Designing a minibinder against a Gelderlandvirus phage protein

The target is a phage protein from Gelderlandvirus, or possibly one domain of it: MTFKHKNIVTEHSYLHTSEVIKFGKFGSDFPDEIERAEESVYEKYGVLVKYTGGSYSGCNFKFSTYQNPNILEAAVIYFDNILSKELKGKL

The starting binder is a helical minibinder of 86 residues: SRRARRRRKQLKWLIPEQKKALAAVGPENLREAAEHAGRVLVEEVSEALRNGEITEEDKEEQLERFREILPDDLQDVFEEAKRRLN

The site spans a target helix carrying E35, E38, E39 and Y42, a strand carrying L48, V49 and K50, and loops carrying Y14, L15 and Y66. The binder's first helix runs across the target's helix and strand to Y66, while its second meets Y14, L15 and K50. Every structure and outcome here comes from computer prediction, not measurement. Each substitution is made in the running best, initially the starting binder.

1. Can you tell me if R to Q at position 7 compromises binding? No, predicted binding is intact, though no better. In the first helix, R7 puts a positive charge near the target's positive K50. Glutamine removes that charge and only grazes the lysine, which suggests that the repulsion costs little. The running best keeps R7.

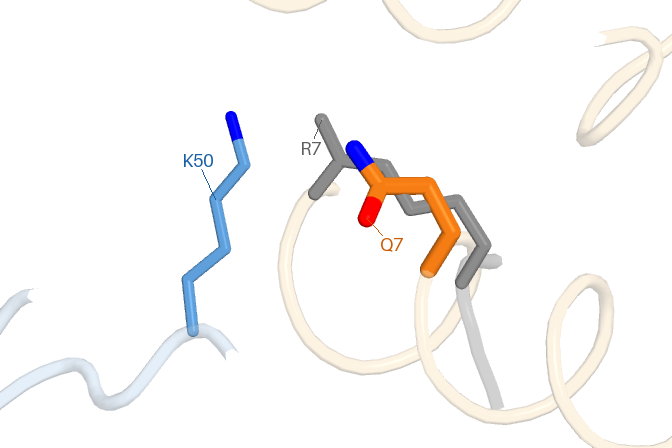
R to Q at position 7 beside target K50, with the old side chain gray, the new one orange and the target's residues blue. Dashes in these pictures mark polar contacts in a single prediction; the text goes by what most predictions agree on, which may be fewer bonds.

2. Is there any binding penalty from H to E at position 36? None; the prediction is a bonus. In the second helix, H36 rests against target Y14. Glutamate fits against target H12, S13 and Y14 and hydrogen bonds to the backbone of S13, Y14 and L15, while binder V40 gains contact with H12. A carboxylate can accept hydrogen bonds from several backbone NH groups, which probably explains why it suits this loop. This design becomes the running best.

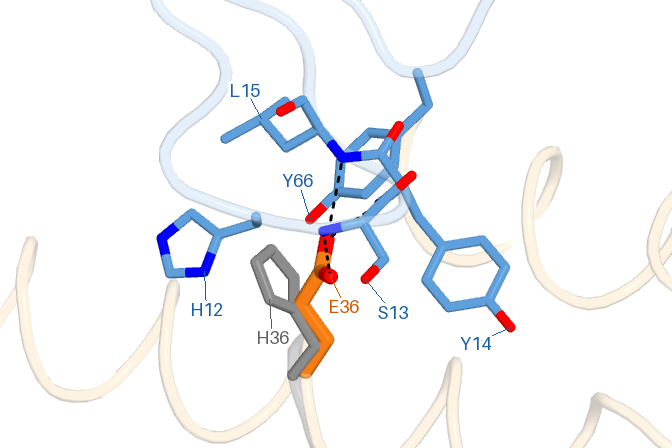
H to E at position 36, with target H12, S13, Y14, L15 and Y66.

3. Does E to Q at position 32 improve recognition of the target? No, modelled recognition is essentially unaffected. This second-helix glutamate lies against target Y14 and hydrogen bonds to it. Glutamine keeps the packing without the hydrogen bond, so that bond appears dispensable. E32 stays.

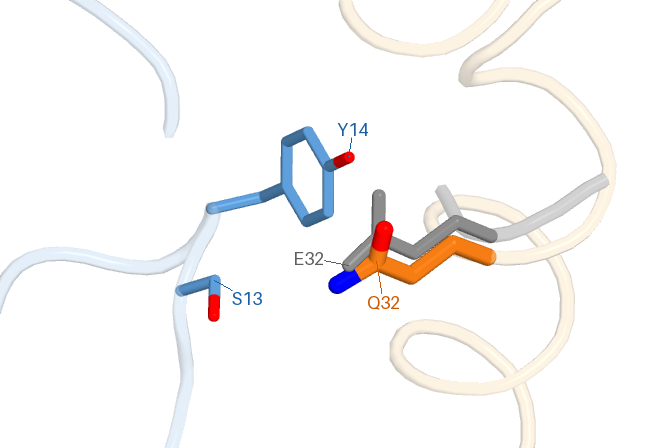
E to Q at position 32, with target S13 and Y14.

4. How would E to Q at position 36 change the interaction? It is predicted to weaken it. Glutamine holds only target Y14, by packing and a backbone hydrogen bond, and binder V40 loses target H12. New contacts from binder R2 to target D32 and binder E17 to target Q67 do not compensate. The amide is similar in size but neutral, with a donor replacing one acceptor, so it probably suits the loop's NH groups less well. E36 stays.

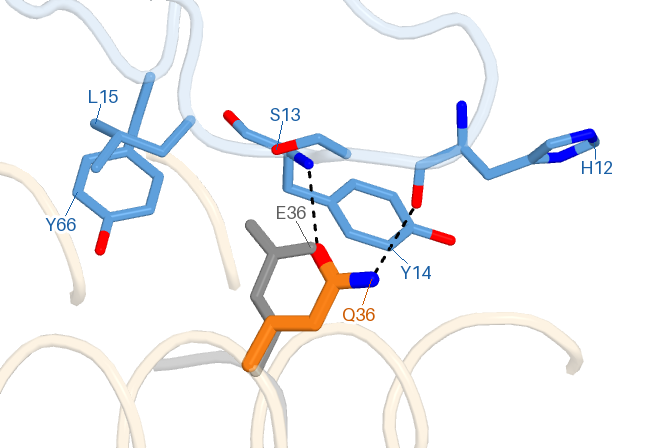
E to Q at position 36, with target H12, S13, Y14, L15 and Y66.

5. What is the expected affinity change for R to M at position 3? None to speak of. Early in the first helix, R3 has no lasting contact with the target, and methionine merely brushes target Y51. Little seems to be lost or gained, and the substitution is not carried forward.

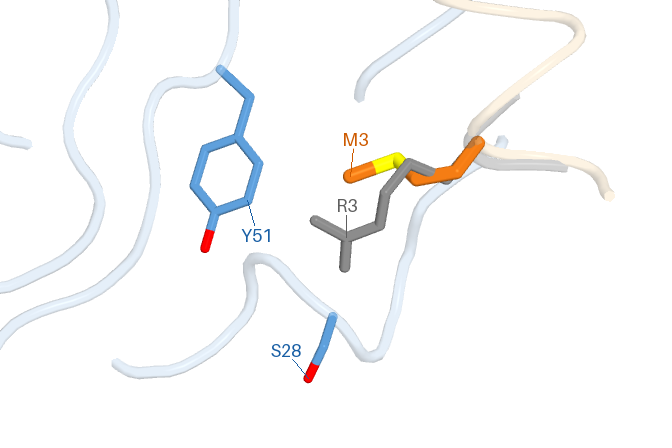
R to M at position 3, with target S28 and Y51.

6. Would you say R to W at position 7 compromises binding? No, computed binding is about the same. Tryptophan removes the like charge beside target K50 but finds no stable partner for its ring. With arginine, glutamine and tryptophan faring alike, this position appears to contribute little. R7 remains.

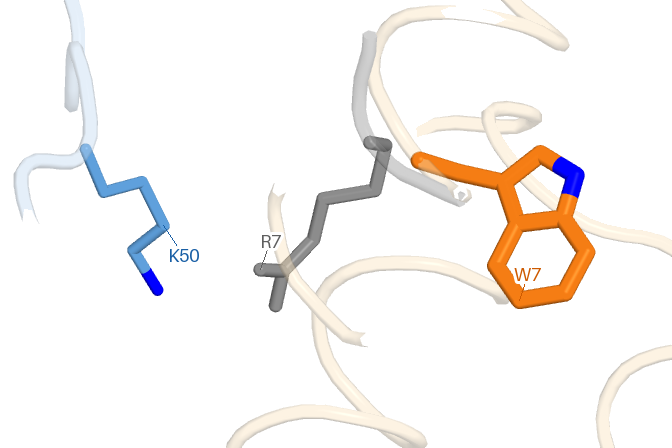
R to W at position 7, with target K50.

7. Any binding penalty from Q to F at position 62? None; predicted binding improves. This position is in the third helix, where neither side chain makes sustained contact with the target, so the contacts do not explain the gain. An effect on the binder's own fold is possible, but that is conjecture. The design, carrying E36 and F62, becomes the running best.

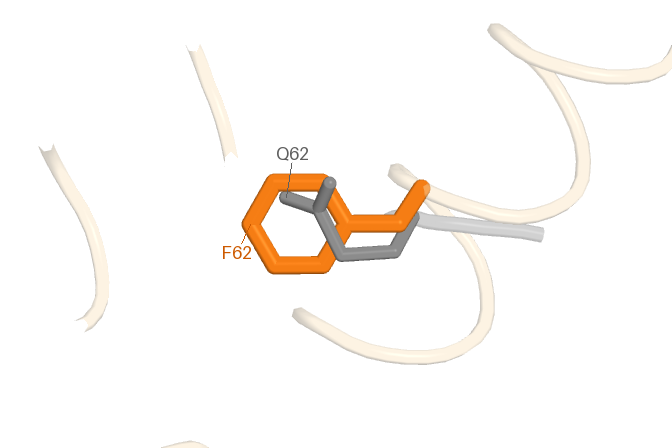
Q to F at position 62, with no target residue close enough to be drawn.

8. Does A to M at position 37 confer better recognition? No, predicted recognition hardly changes. From the second helix, alanine only just reaches target Y66, whereas the longer methionine settles against it. There is apparently room for a larger side chain, but filling it brings no clear benefit. A37 stays.

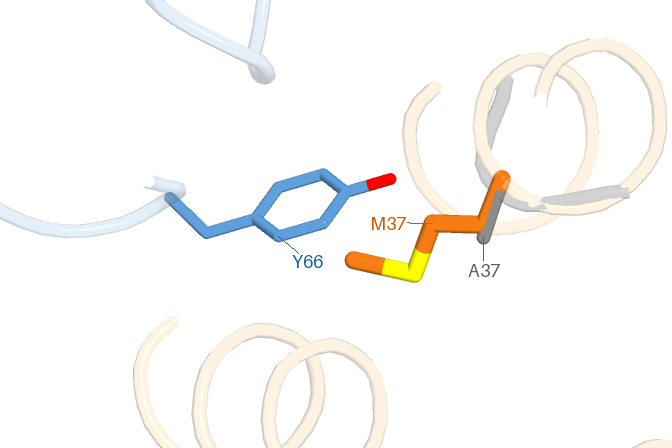
A to M at position 37, with target Y66.

9. How would R to E at position 39 alter the interaction? By prediction, it likely wouldn't. The substitution reverses a charge on the second helix, but neither side chain engages the target consistently, which probably accounts for the indifference. The running best keeps R39.

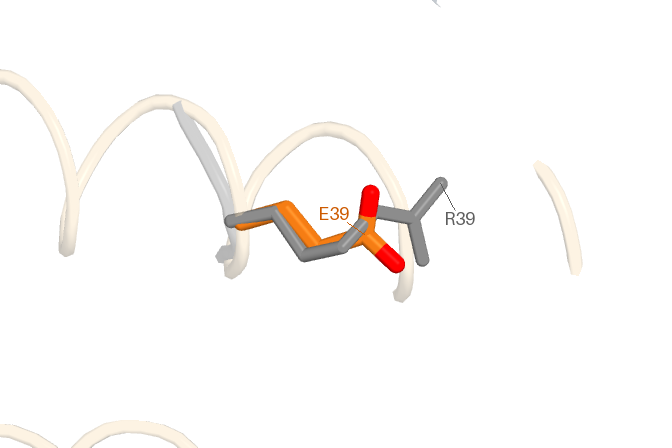
R to E at position 39, with no target residue near enough to show.

10. What affinity change should we expect from A to S at position 24? Nothing appreciable. Near the end of the first helix, alanine has no regular partner on the target, and serine's added hydroxyl finds none either. The running best is unchanged.

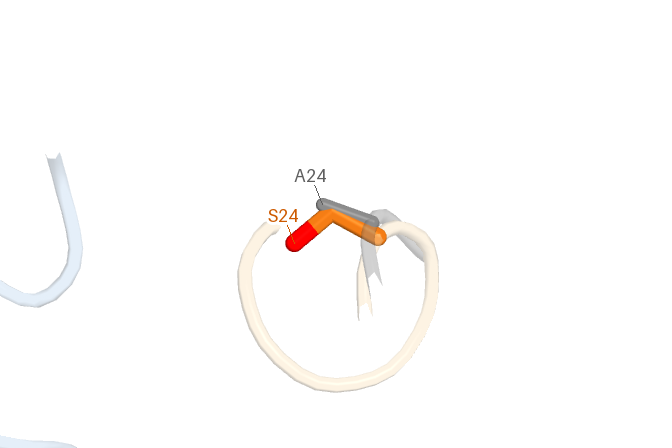
A to S at position 24, with no target residue within drawing range.

11. Can you tell whether A to L at position 21 compromises binding? It doesn't; modelled binding holds level. In the first helix, A21 sits against target Y66, and leucine reaches both Y66 and target Y14. As at position 37, extra hydrophobic contact does not by itself make a better design. A21 stays.

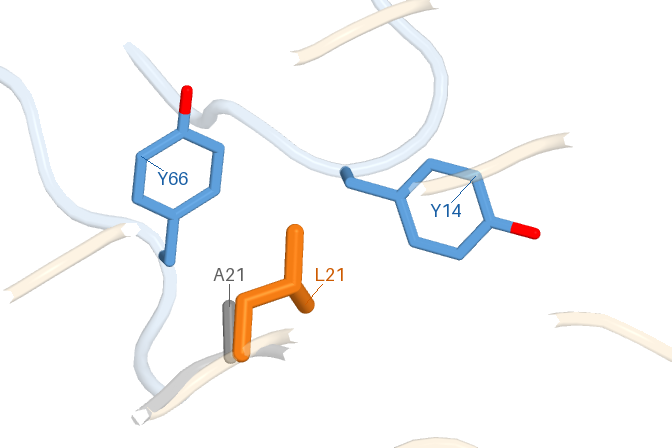
A to L at position 21, with target Y14 and Y66.

12. Does W to Y at position 13 carry a binding penalty? Yes, a penalty is predicted. From the first helix, W13 spans target E39, Y42 and L48, bridging the target's helix and strand. Tyrosine retains only Y42, and a new contact between binder Q10 and target K50 does not make up the difference. A single ring is probably too small for the surface that the indole covers. W13 stays.

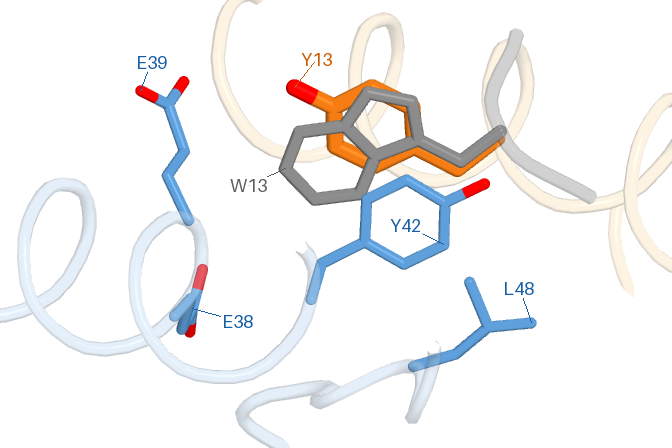
W to Y at position 13, with target E38, E39, Y42 and L48.

13. Does L to Y at position 14 improve recognition? No, computed recognition worsens. The binder's L14, in the first helix, lies against target L48. So does the tyrosine, and binder R7 even gains packing with target K50, so the contacts offer no clear explanation. Perhaps a bulky ring with a polar hydroxyl fits this hydrophobic spot less comfortably. L14 stays.

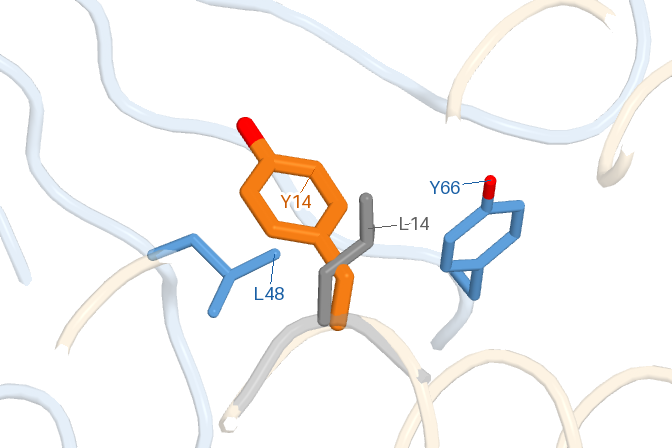
L to Y at binder position 14, with target L48 and Y66.

14. How would A to G at position 33 affect the interaction? It is predicted to weaken it greatly. The methyl group of A33, in the second helix, presses against target Y14, which glycine scarcely reaches. Glycine also tends to destabilize helices, so lost packing and added flexibility may both contribute. The running best keeps A33.

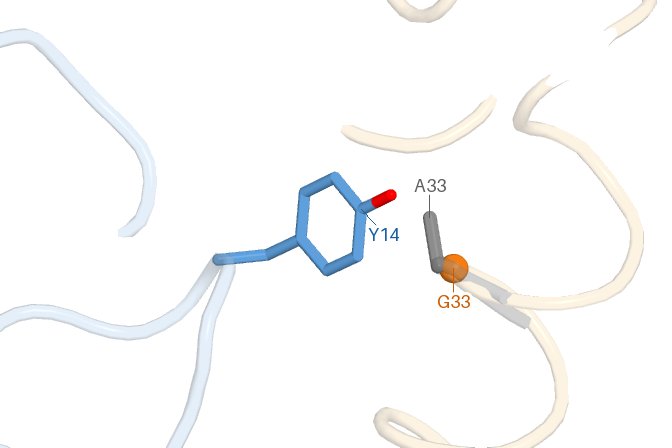
A to G at position 33, with target Y14.

15. What is the expected affinity change for E to Y at position 36? A large decrease. Tyrosine hydrogen bonds to target S13 and leans on Y14 and L15, but glutamate's hydrogen bonds to the loop backbone disappear, as does binder V40's contact with target H12. Histidine, glutamine and tyrosine all fall short of glutamate, pointing to the carboxylate as the feature this loop favors. E36 stays.

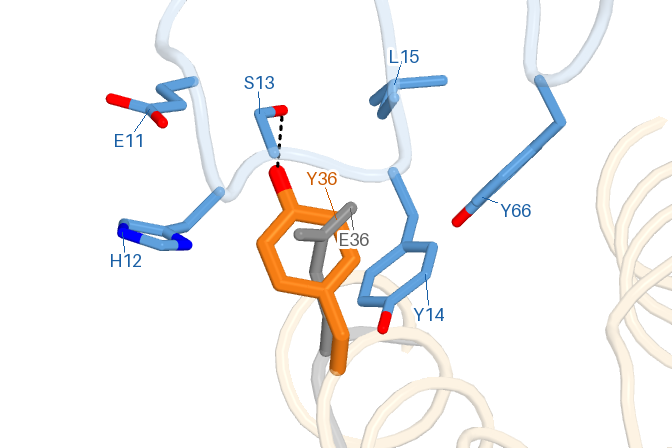
E to Y at position 36, with target E11, H12, S13, Y14, L15 and Y66.

16. Do you think L to K at position 14 compromises binding? Yes, predicted binding suffers severely. Leucine contacts target L48, but with lysine the binder cannot be placed reliably on the target, so there are no new contacts to interpret. Burying a charge beside L48 would plausibly be costly, and together with the tyrosine result this suggests a preference for a moderately sized, nonpolar side chain. L14 remains.

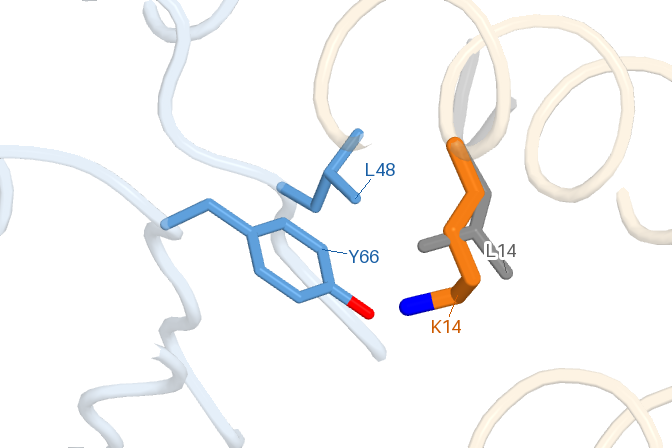
L to K at binder position 14, with target L48 and Y66.

17. Any binding penalty from A to H at position 33? Yes, the prediction shows one. Histidine still touches target Y14, as alanine does, but V25 in the binder's loop loses its contact with that tyrosine. The larger ring may crowd the arrangement. Since glycine also fares poorly, the space seems suited to a methyl group, and A33 stays.

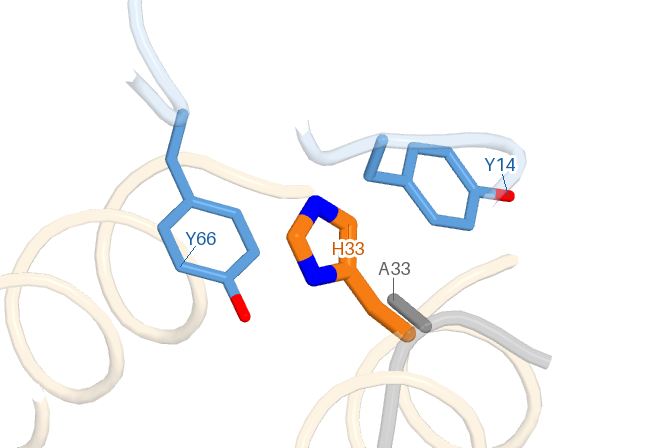
A to H at position 33, with target Y14 and Y66.

18. Does Q to N at position 18 confer improved recognition? No, modelled recognition is far worse. Both amides, in the first helix, touch target Y66 and hydrogen bond to it. Elsewhere, however, binder L14 loses target L48, and binder E36 loses target H12 and trades its backbone hydrogen bond at target S13 for another bond to that residue. Reaching Y66 with a side chain one methylene shorter may shift the binder and loosen those contacts. Q18 stays.

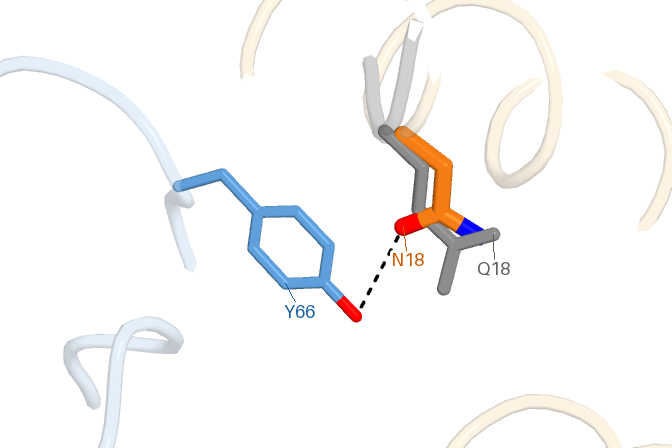
Q to N at position 18, with target Y66.

The best design overall combines H to E at position 36 with Q to F at position 62. It is predicted to bind better than the starting binder, and its interface is modelled with confidence.

Its sequence is: SRRARRRRKQLKWLIPEQKKALAAVGPENLREAAEEAGRVLVEEVSEALRNGEITEEDKEEFLERFREILPDDLQDVFEEAKRRLN

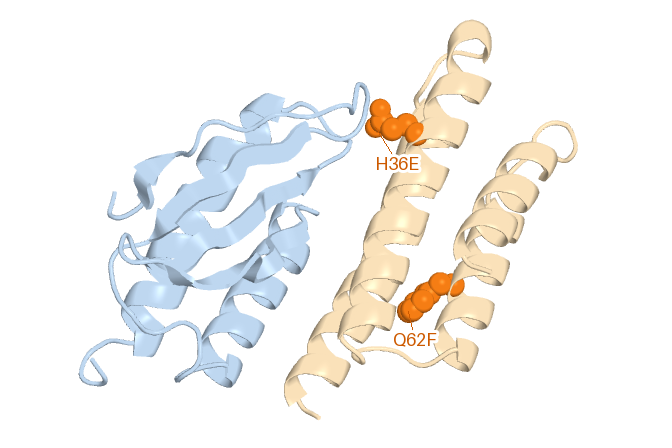
The whole final complex, with the target pale blue, the binder pale orange and the substituted side chains, E36 and F62, as orange spheres.

So what does this target want from a binder? At the target loop from H12 to L15, the predictions favor glutamate at binder position 36, to accept hydrogen bonds from the backbone, and alanine at position 33, fitting closely against target Y14. Along the binder's first helix, they favor a broad tryptophan at 13 across target E39, Y42 and L48, a nonpolar leucine at 14 against L48, and glutamine's full reach at 18 toward Y66. They also favor phenylalanine at binder position 62, for reasons the interface does not reveal.

Around this core, binder R2, R6 and K9 form salt bridges with the target's acidic helix, and binder E44 and E47 with target K50, although no substitution tests their worth. The substitutions tried at binder positions 3, 7, 21, 24, 32, 37 and 39 make little difference. The predictions argue against giving up the carboxylate at 36, shrinking 13 or 18, placing a charge or a polar ring at 14, and going either smaller or much larger than alanine at 33.